# Designing a minibinder for a flatworm ADF-H domain

The target is an ADF-H domain-containing protein from *Macrostomum lignano*.

Target sequence: PICLQASGVKVQQEVLDTFQEIKTNHCYRYLLFGFVNNDKEIGVLKKAPADATYNEFIEDLKDSVNRKVGCYAVYDLVFEFEESKQKRSRLVFVSWGPDGIPIRQKMLIASSKVELKNKLQGIFKELQASGIDEASEECMLELCRQGDRGAN

Starting minibinder: QSTYEIIREFMKEVLKESGAPKLIKEVDKLSDEEVLEIYRSLRPIFRAFLEIRRAQGIKISPEIIRFFLEN

The predicted pose of the binder on its target:
Amino acid sequence: PICLQASGVKVQQEVLDTFQEIKTNHCYRYLLFGFVNNDKEIGVLKKAPADATYNEFIEDLKDSVNRKVGCYAVYDLVFEFEESKQKRSRLVFVSWGPDGIPIRQKMLIASSKVELKNKLQGIFKELQASGIDEASEECMLELCRQGDRGAN
Amino acid sequence: QSTYEIIREFMKEVLKESGAPKLIKEVDKLSDEEVLEIYRSLRPIFRAFLEIRRAQGIKISPEIIRFFLEN
């Protein structure tokens, strides 16, 4: 039984349940996850309503910098393909380890990312950002459009 | 090879594997005391990372393995 199900951080059930809600119902624009319980667990920090704007997401990332912590996000990006004009919805996992927070926090975000992602099936792309310019809406759209075109 | 060097090497490996290699330079700037403080603070996460990689058959330095299993 040694190392059978070793885990360095507990992902709270609410994270998994809320992820399933955004994945199946598209009921939130984005979710924020982060460390709680003295950094022993990952919990839900925010459930942004479906009409939330990208600017609101950016403000949350800036607030994370002010609070000297990193976080994760799942963003339900709605965009159109250039040629078909057909709208698509894709879940993007964001890992936010911004410049200016303590190195301990950057390590915490980086080292826990894989375990969290392994529990979140259905993520289309991952965006890893350390600055607001890397998390812009333009970066998010470019990331999603590249992959979709190559698949078909 | 000192304890601090062992911890630094493991931190760098974690960063490479986690897709955050630009943080490697920040590890080199830490004092020995800061390195130990971060290790103690994040030990359960670091140890779990090591154990998962060992279960996957990924080769890790015997000195690193022994350190984390004993500390």

All structures and binding effects here are computed, and none has been tested experimentally.

## The binder's fourth helix

In the p.Arg66Asp variant, predicted recognition of the target is intact. The swap reverses a charge on the binder's fourth helix, but neither side chain makes a lasting contact with the target, which probably explains the indifference. The starting design remains the reference, the best so far and the base for the next swap.

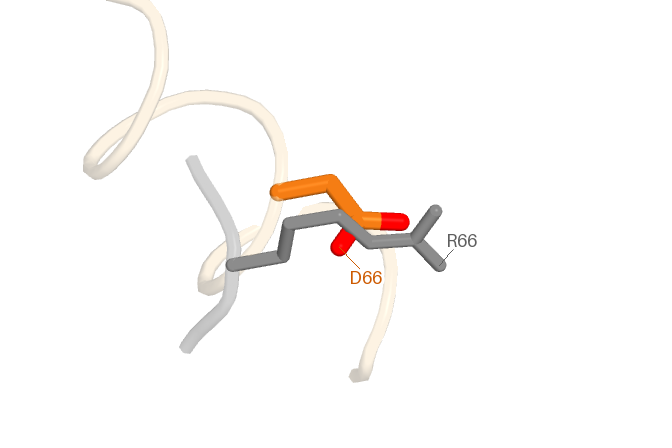
The p.Arg66Asp site, with no target residue near enough to draw; close-ups show old side chains in gray, new ones in orange and target residues in blue. In every panel, a dashed line is a polar contact in that particular model; only those that persist from model to model count as bonds in the text.

## Around the target's 103–115 helix

p.Ser18Leu + p.Ile45Leu + p.Ile52Tyr likely makes the binder neither tighter nor looser. On the binder's first helix, Leu18 gives up the serine's hydrogen bonds to target Ala110 and Lys113 and lies against Leu4, Ala110 and Ser111. On the third, Leu45 keeps target Ser111 but loses Gly8, and position 52 stays marginal. The binder shifts, and its Met11 leaves target Met107. Gains and losses may cancel, and the swaps are dropped.

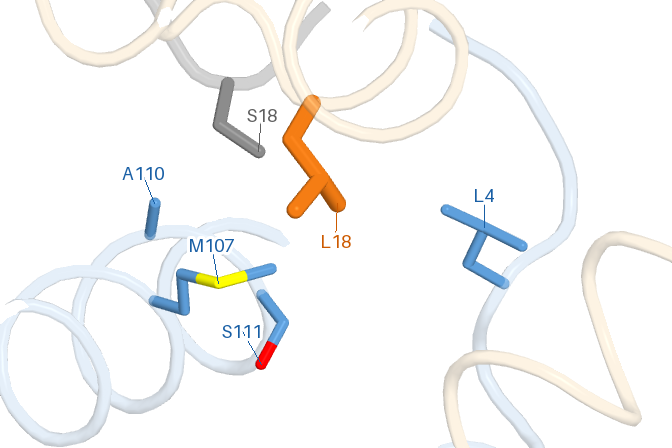
p.Ser18Leu beside target Leu4, Met107, Ala110 and Ser111.

The p.Lys22His variant is predicted to be a stronger binder than the reference. Lys22, on the binder's second helix, had a hydrogen bond to target Ser130 and a salt bridge with Glu134, whereas histidine only grazes Gln128. Binder Ser18 and Gly19 lose hydrogen bonds too, but Leu30 now meets target Ile103 and Ile45 meets Leu108. That hydrophobic packing may outweigh the polar losses, though the contacts are no full explanation. This design becomes the reference.

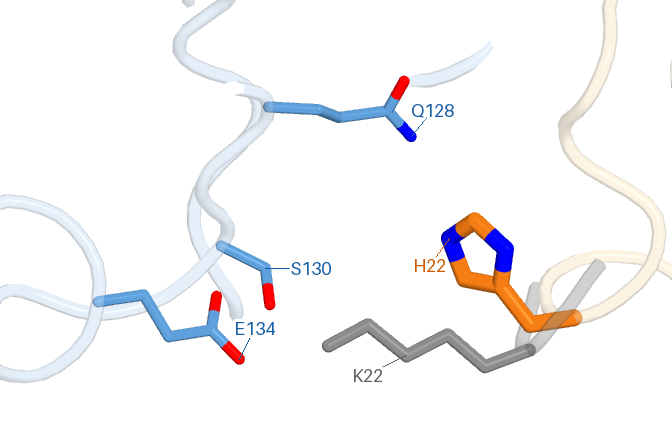
p.Lys22His with target Gln128, Ser130 and Glu134.

With p.Leu15Met + p.Glu26Ala + p.Ser41Gly, the binder's modeled hold on the target loosens. Met15 rests on target Met107 as leucine did. Ala26 still touches target Ile103 but cannot form the salt bridge to Lys106, and Gly41 loses the serine's hydrogen bond to Arg104. Removing two polar links is a plausible cost, and glycine can also destabilize a helix, but no swap can be singled out. None is kept.

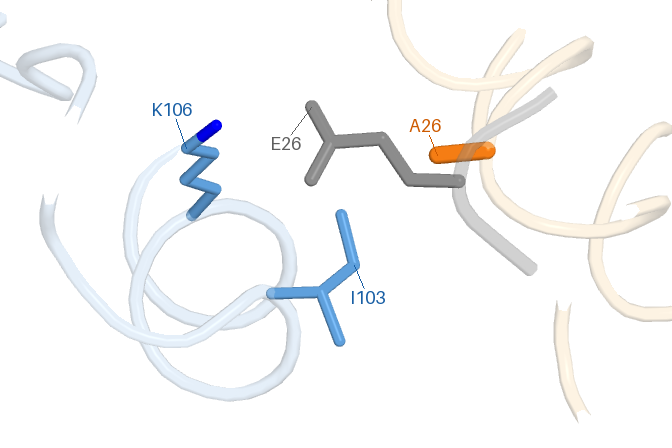
p.Glu26Ala next to target Ile103 and Lys106.

## The third helix and its neighbors

In the p.Pro44Lys variant, predicted recognition is poorer. Pro44, in the binder's third helix, sits against Gly8 in a target loop, which lysine hardly reaches. Binder Ile45 also loses target Leu108. A compact ring probably fits against the exposed backbone of a glycine better than a long, flexible chain does. Proline stays.

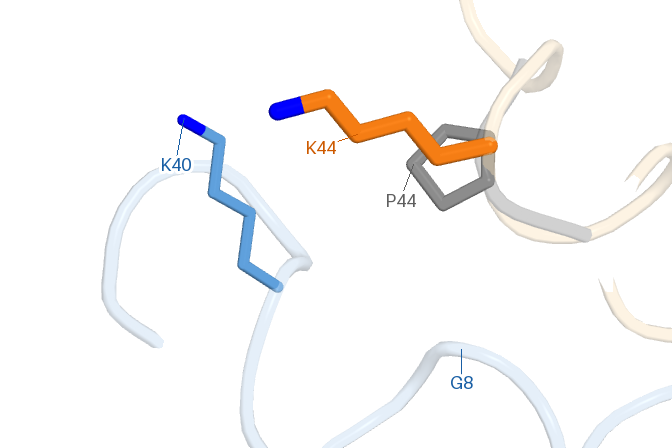
p.Pro44Lys near target Gly8 and Lys40.

p.Leu23Val + p.Ile38Thr + p.Pro44Lys likely makes the binder much looser. Val23 retains the leucine's contacts with target Ile103 and Lys106. Thr38 gives up the isoleucine's packing against target Arg104, and Lys44 again lacks the proline's fit on Gly8. The lysine was unfavorable alone; the further drop could come from either other swap or from the combination. The reference stands.

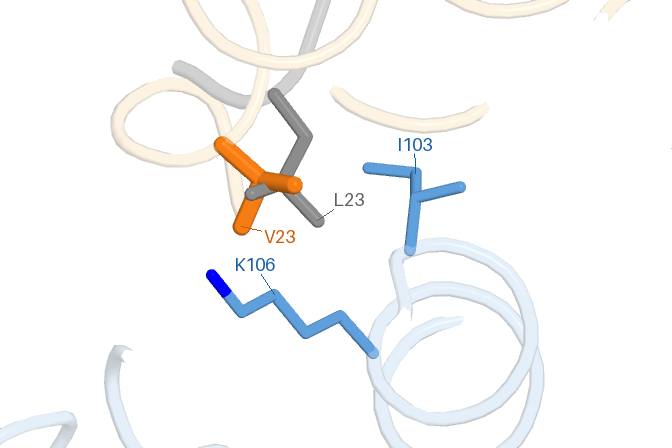
p.Leu23Val with target Ile103 and Lys106.

## The first helix

The p.Ser18Asn variant is expected to bind more weakly than the reference. Like serine, asparagine lies against target Ala110 and Ser111, and it adds a backbone hydrogen bond to Lys113. Farther off, however, binder Ile45 loses target Leu108. An extra hydrogen bond is no guarantee of improvement, and the swap is discarded.

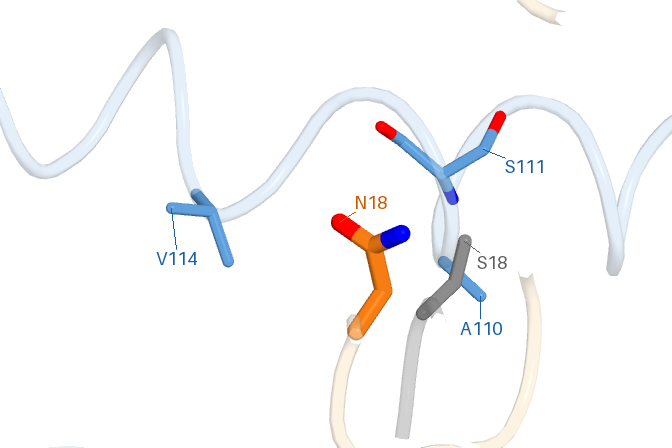
p.Ser18Asn beside target Ala110, Ser111 and Val114.

With p.Ser18Met, the predicted hold loosens. Methionine covers the same target residues, Ala110 and Ser111, but three hydrophobic contacts disappear elsewhere: binder Met11 with target Met107, Leu30 with Ile103, and Ile45 with Leu108. The longer chain may disturb how the binder sits, although leucine was tolerated here alongside other swaps, so size cannot be the whole story. Serine stays.

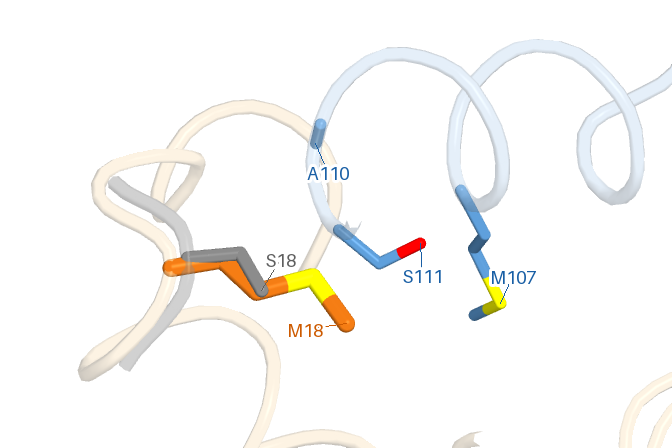
p.Ser18Met beside target Met107, Ala110 and Ser111.

In the p.Leu15Ile variant, modeled recognition is intact. Both isomers press against target Met107, and binder Ile52 picks up a contact with target Ala6. Either branched hydrophobic shape seems to serve. With no clear gain, the reference keeps leucine.

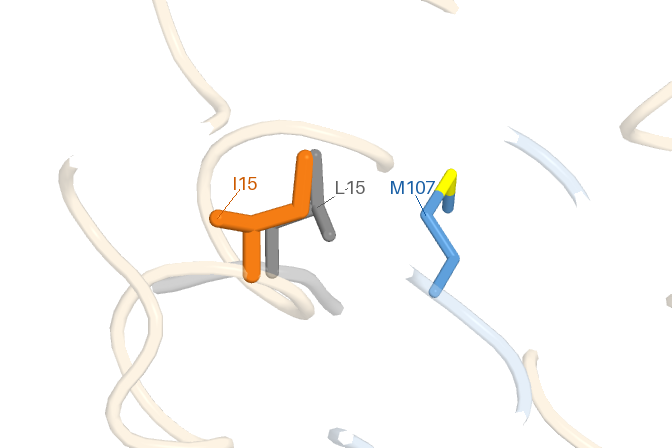
p.Leu15Ile against target Met107.

## Facing target Ile103, Arg104 and Lys106

p.Leu42Asn likely makes the binder far looser. Leu42, on the binder's third helix, lies against target Arg104, near Met107 and Leu108. With asparagine, the model cannot place the binder reliably, so there are no new contacts to interpret. A polar amide is probably a poor substitute among these largely nonpolar surfaces, and leucine stays.

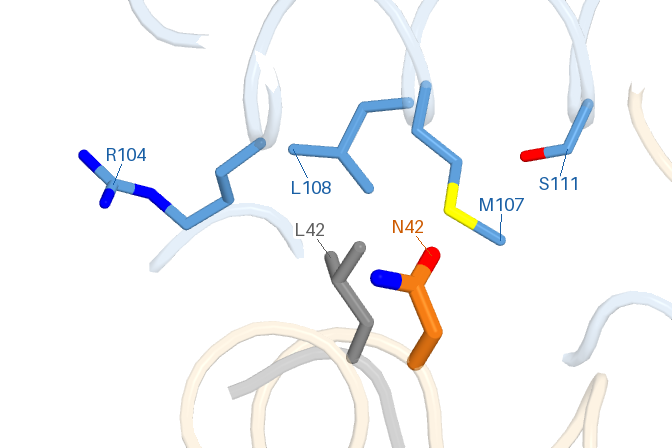
p.Leu42Asn with target Arg104, Met107, Leu108 and Ser111.

The p.Leu23Val variant, now with no accompanying swaps, is predicted to be a stronger binder than the reference. The shorter side chain keeps target Lys106 and releases Ile103, and the binder settles into a new position. Its Val14 gains target Ala110 and Ser111 and its Leu15 gains Lys106, while its Ser18, Glu26 and Ser41 lose some packing. Trimming position 23 may let the first helix seat better, a benefit that was hidden in the earlier triple swap. This is the new reference.

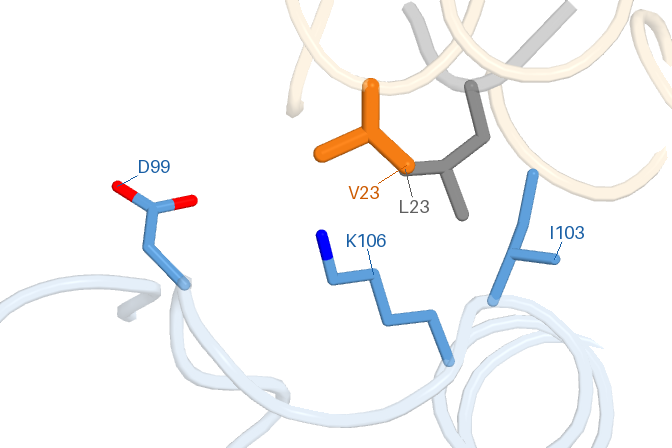
p.Leu23Val with target Asp99, Ile103 and Lys106.

## Along target residues 107–113 and the Gly8 loop

With p.Ser18Asn on this new reference, the computed hold loosens sharply. The serine only skims target Ala110 and Gln128, while asparagine rests on Ala110. Its binder neighbor Glu17 loses packing against target Lys113, though Val14 gains Met107 and Leu42 gains Leu108. These changes hardly account for so large a drop, but asparagine has now been disfavored in two backgrounds. Serine is retained.

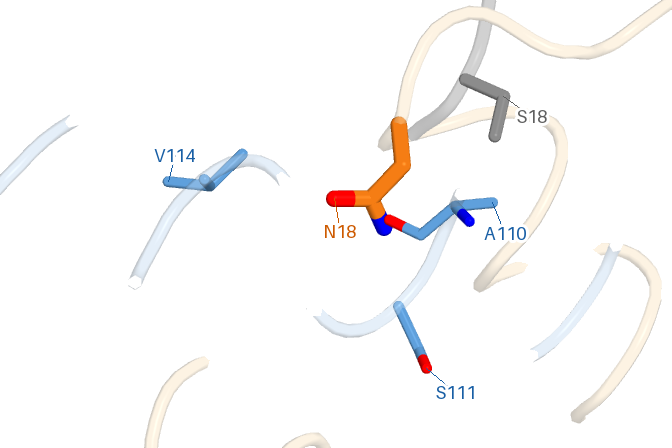
p.Ser18Asn near target Ala110, Ser111 and Val114, with the old binder laid onto the new pose.

In the p.Val27Ile + p.Ile45Pro + p.Glu51Asp variant, predicted recognition is better. Ile27, one carbon larger than valine, packs against target Ile103, which valine only brushed. Pro45 keeps target Ser111 and trades Gly8 for Val9, while Asp51 gives up the glutamate's contact with Leu4. Binder Val14 gains target Met107, and Ser18 regains Ala110 and its backbone bond to Lys113, as Leu15 and Glu17 lose contacts. Better nonpolar fit is a reasonable explanation, but the credit cannot be divided. All three swaps enter the reference.

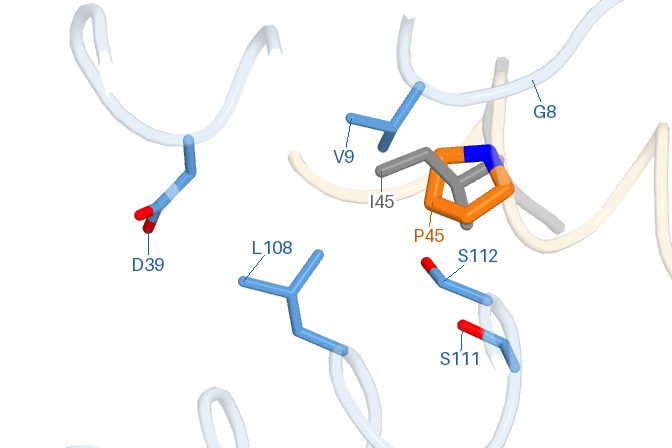
p.Ile45Pro among target Gly8, Val9, Asp39, Leu108, Ser111 and Ser112.

p.Asp32Glu + p.Pro44Asp + p.Asp51Arg likely makes the binder much looser. Binder positions 32 and 51 have no lasting target contact before or after. Asp44 only grazes target Ala6, Ser7 and Gly8, where proline fitted against Gly8. Binder Ser18 and His22 also lose hydrogen bonds to target Lys113 and Ser130, the latter a bond the reference has acquired along the way. Given the lysine result, losing Pro44 is the natural suspect, though it is not isolated here. The swaps are dropped.

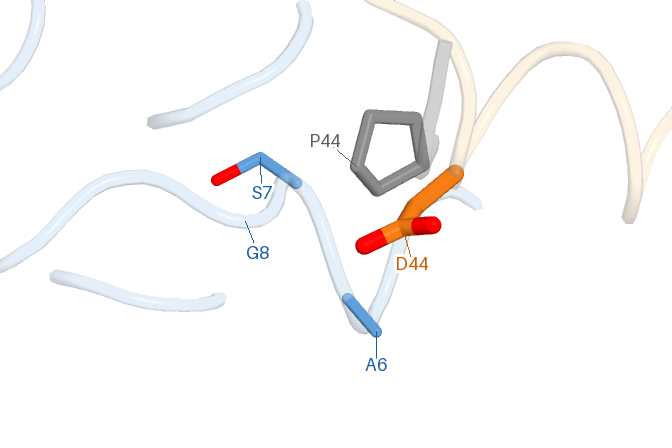
p.Pro44Asp near target Ala6, Ser7 and Gly8, with the old binder laid onto the new pose.

The p.Val14Phe variant is expected to be a far weaker binder than the reference. Binder Val14 nestles against target Met107, Ala110 and Ser111. Phenylalanine loses Ala110, the binder shifts, and its His22 lets go of target Ser130. New packing by binder Val23, Glu26 and Ser41 does not compensate. The ring is probably too bulky for this shallow spot, so valine stays.

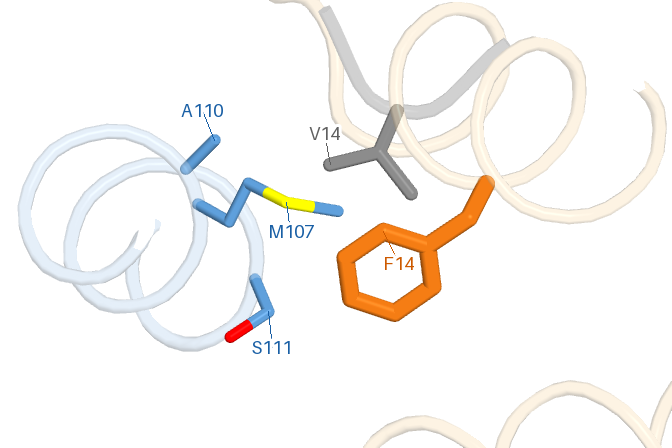
p.Val14Phe against target Met107, Ala110 and Ser111.

With p.Ser18Asn + p.Pro44Asp + p.Pro45Gln, the predicted hold loosens. Asn18 still contacts target Ala110 and hydrogen-bonds to Lys113, while Asp44 scarcely reaches Gly8. Gln45 exchanges target Val9 and Ser111 for Gly8, Leu108 and a hydrogen bond to the backbone of Asp39. Binder Val14 loses target Met107 as Ile27 gains it. The swaps at 18 and 44 both appeared in earlier weaker designs, so the glutamine's own effect is unclear. The reference is unchanged.

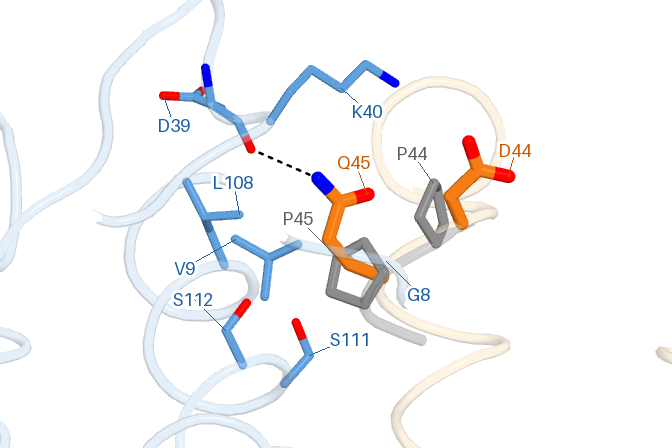
p.Pro45Gln and p.Pro44Asp with target Gly8, Val9, Asp39, Lys40, Leu108, Ser111 and Ser112.

## What the target wants

The best design carries p.Lys22His + p.Leu23Val + p.Val27Ile + p.Ile45Pro + p.Glu51Asp. It is predicted to bind far better than the starting design, with a confidently modeled interface.

Final minibinder: QSTYEIIREFMKEVLKESGAPHVIKEIDKLSDEEVLEIYRSLRPPFRAFLDIRRAQGIKISPEIIRFFLEN

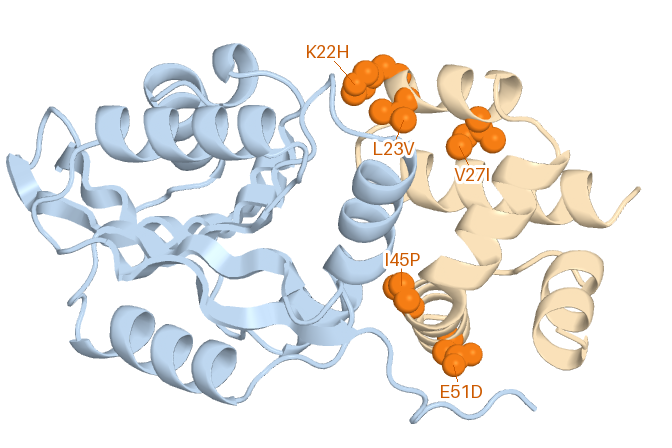
The final complex, with the target in pale blue, the binder in pale orange and side chains that differ from the start as orange spheres.

The predictions favor a closely fitted hydrophobic face along the target's 103–115 helix. Binder Met11, Val14, Leu15, Leu42 and Phe46 surround target Met107, with Leu42 also covering Arg104 and Leu108. Binder Ile27 and Leu30 cover target Ile103, and Ile52 reaches Val114 and Glu115. Position 15 accepts leucine or isoleucine, while valine beats phenylalanine at 14 and leucine at 23.

Around that face, the models favor small serine at 18 and histidine at 22, which in the final complex hydrogen-bonds to target Asp99 and Ser130. Binder Glu26 and Ser41 provide polar links to target Lys106 and Arg104, and look worth keeping, though neither was changed alone. Compact prolines at 44 and 45 meet target Gly8 and Val9, with firmer evidence for Pro44.

The predictions argue against a bulky ring at 14, asparagine or methionine at 18, a polar amide at 42 and a charged replacement for Pro44. They reward fit across the whole interface more consistently than any added hydrogen bond.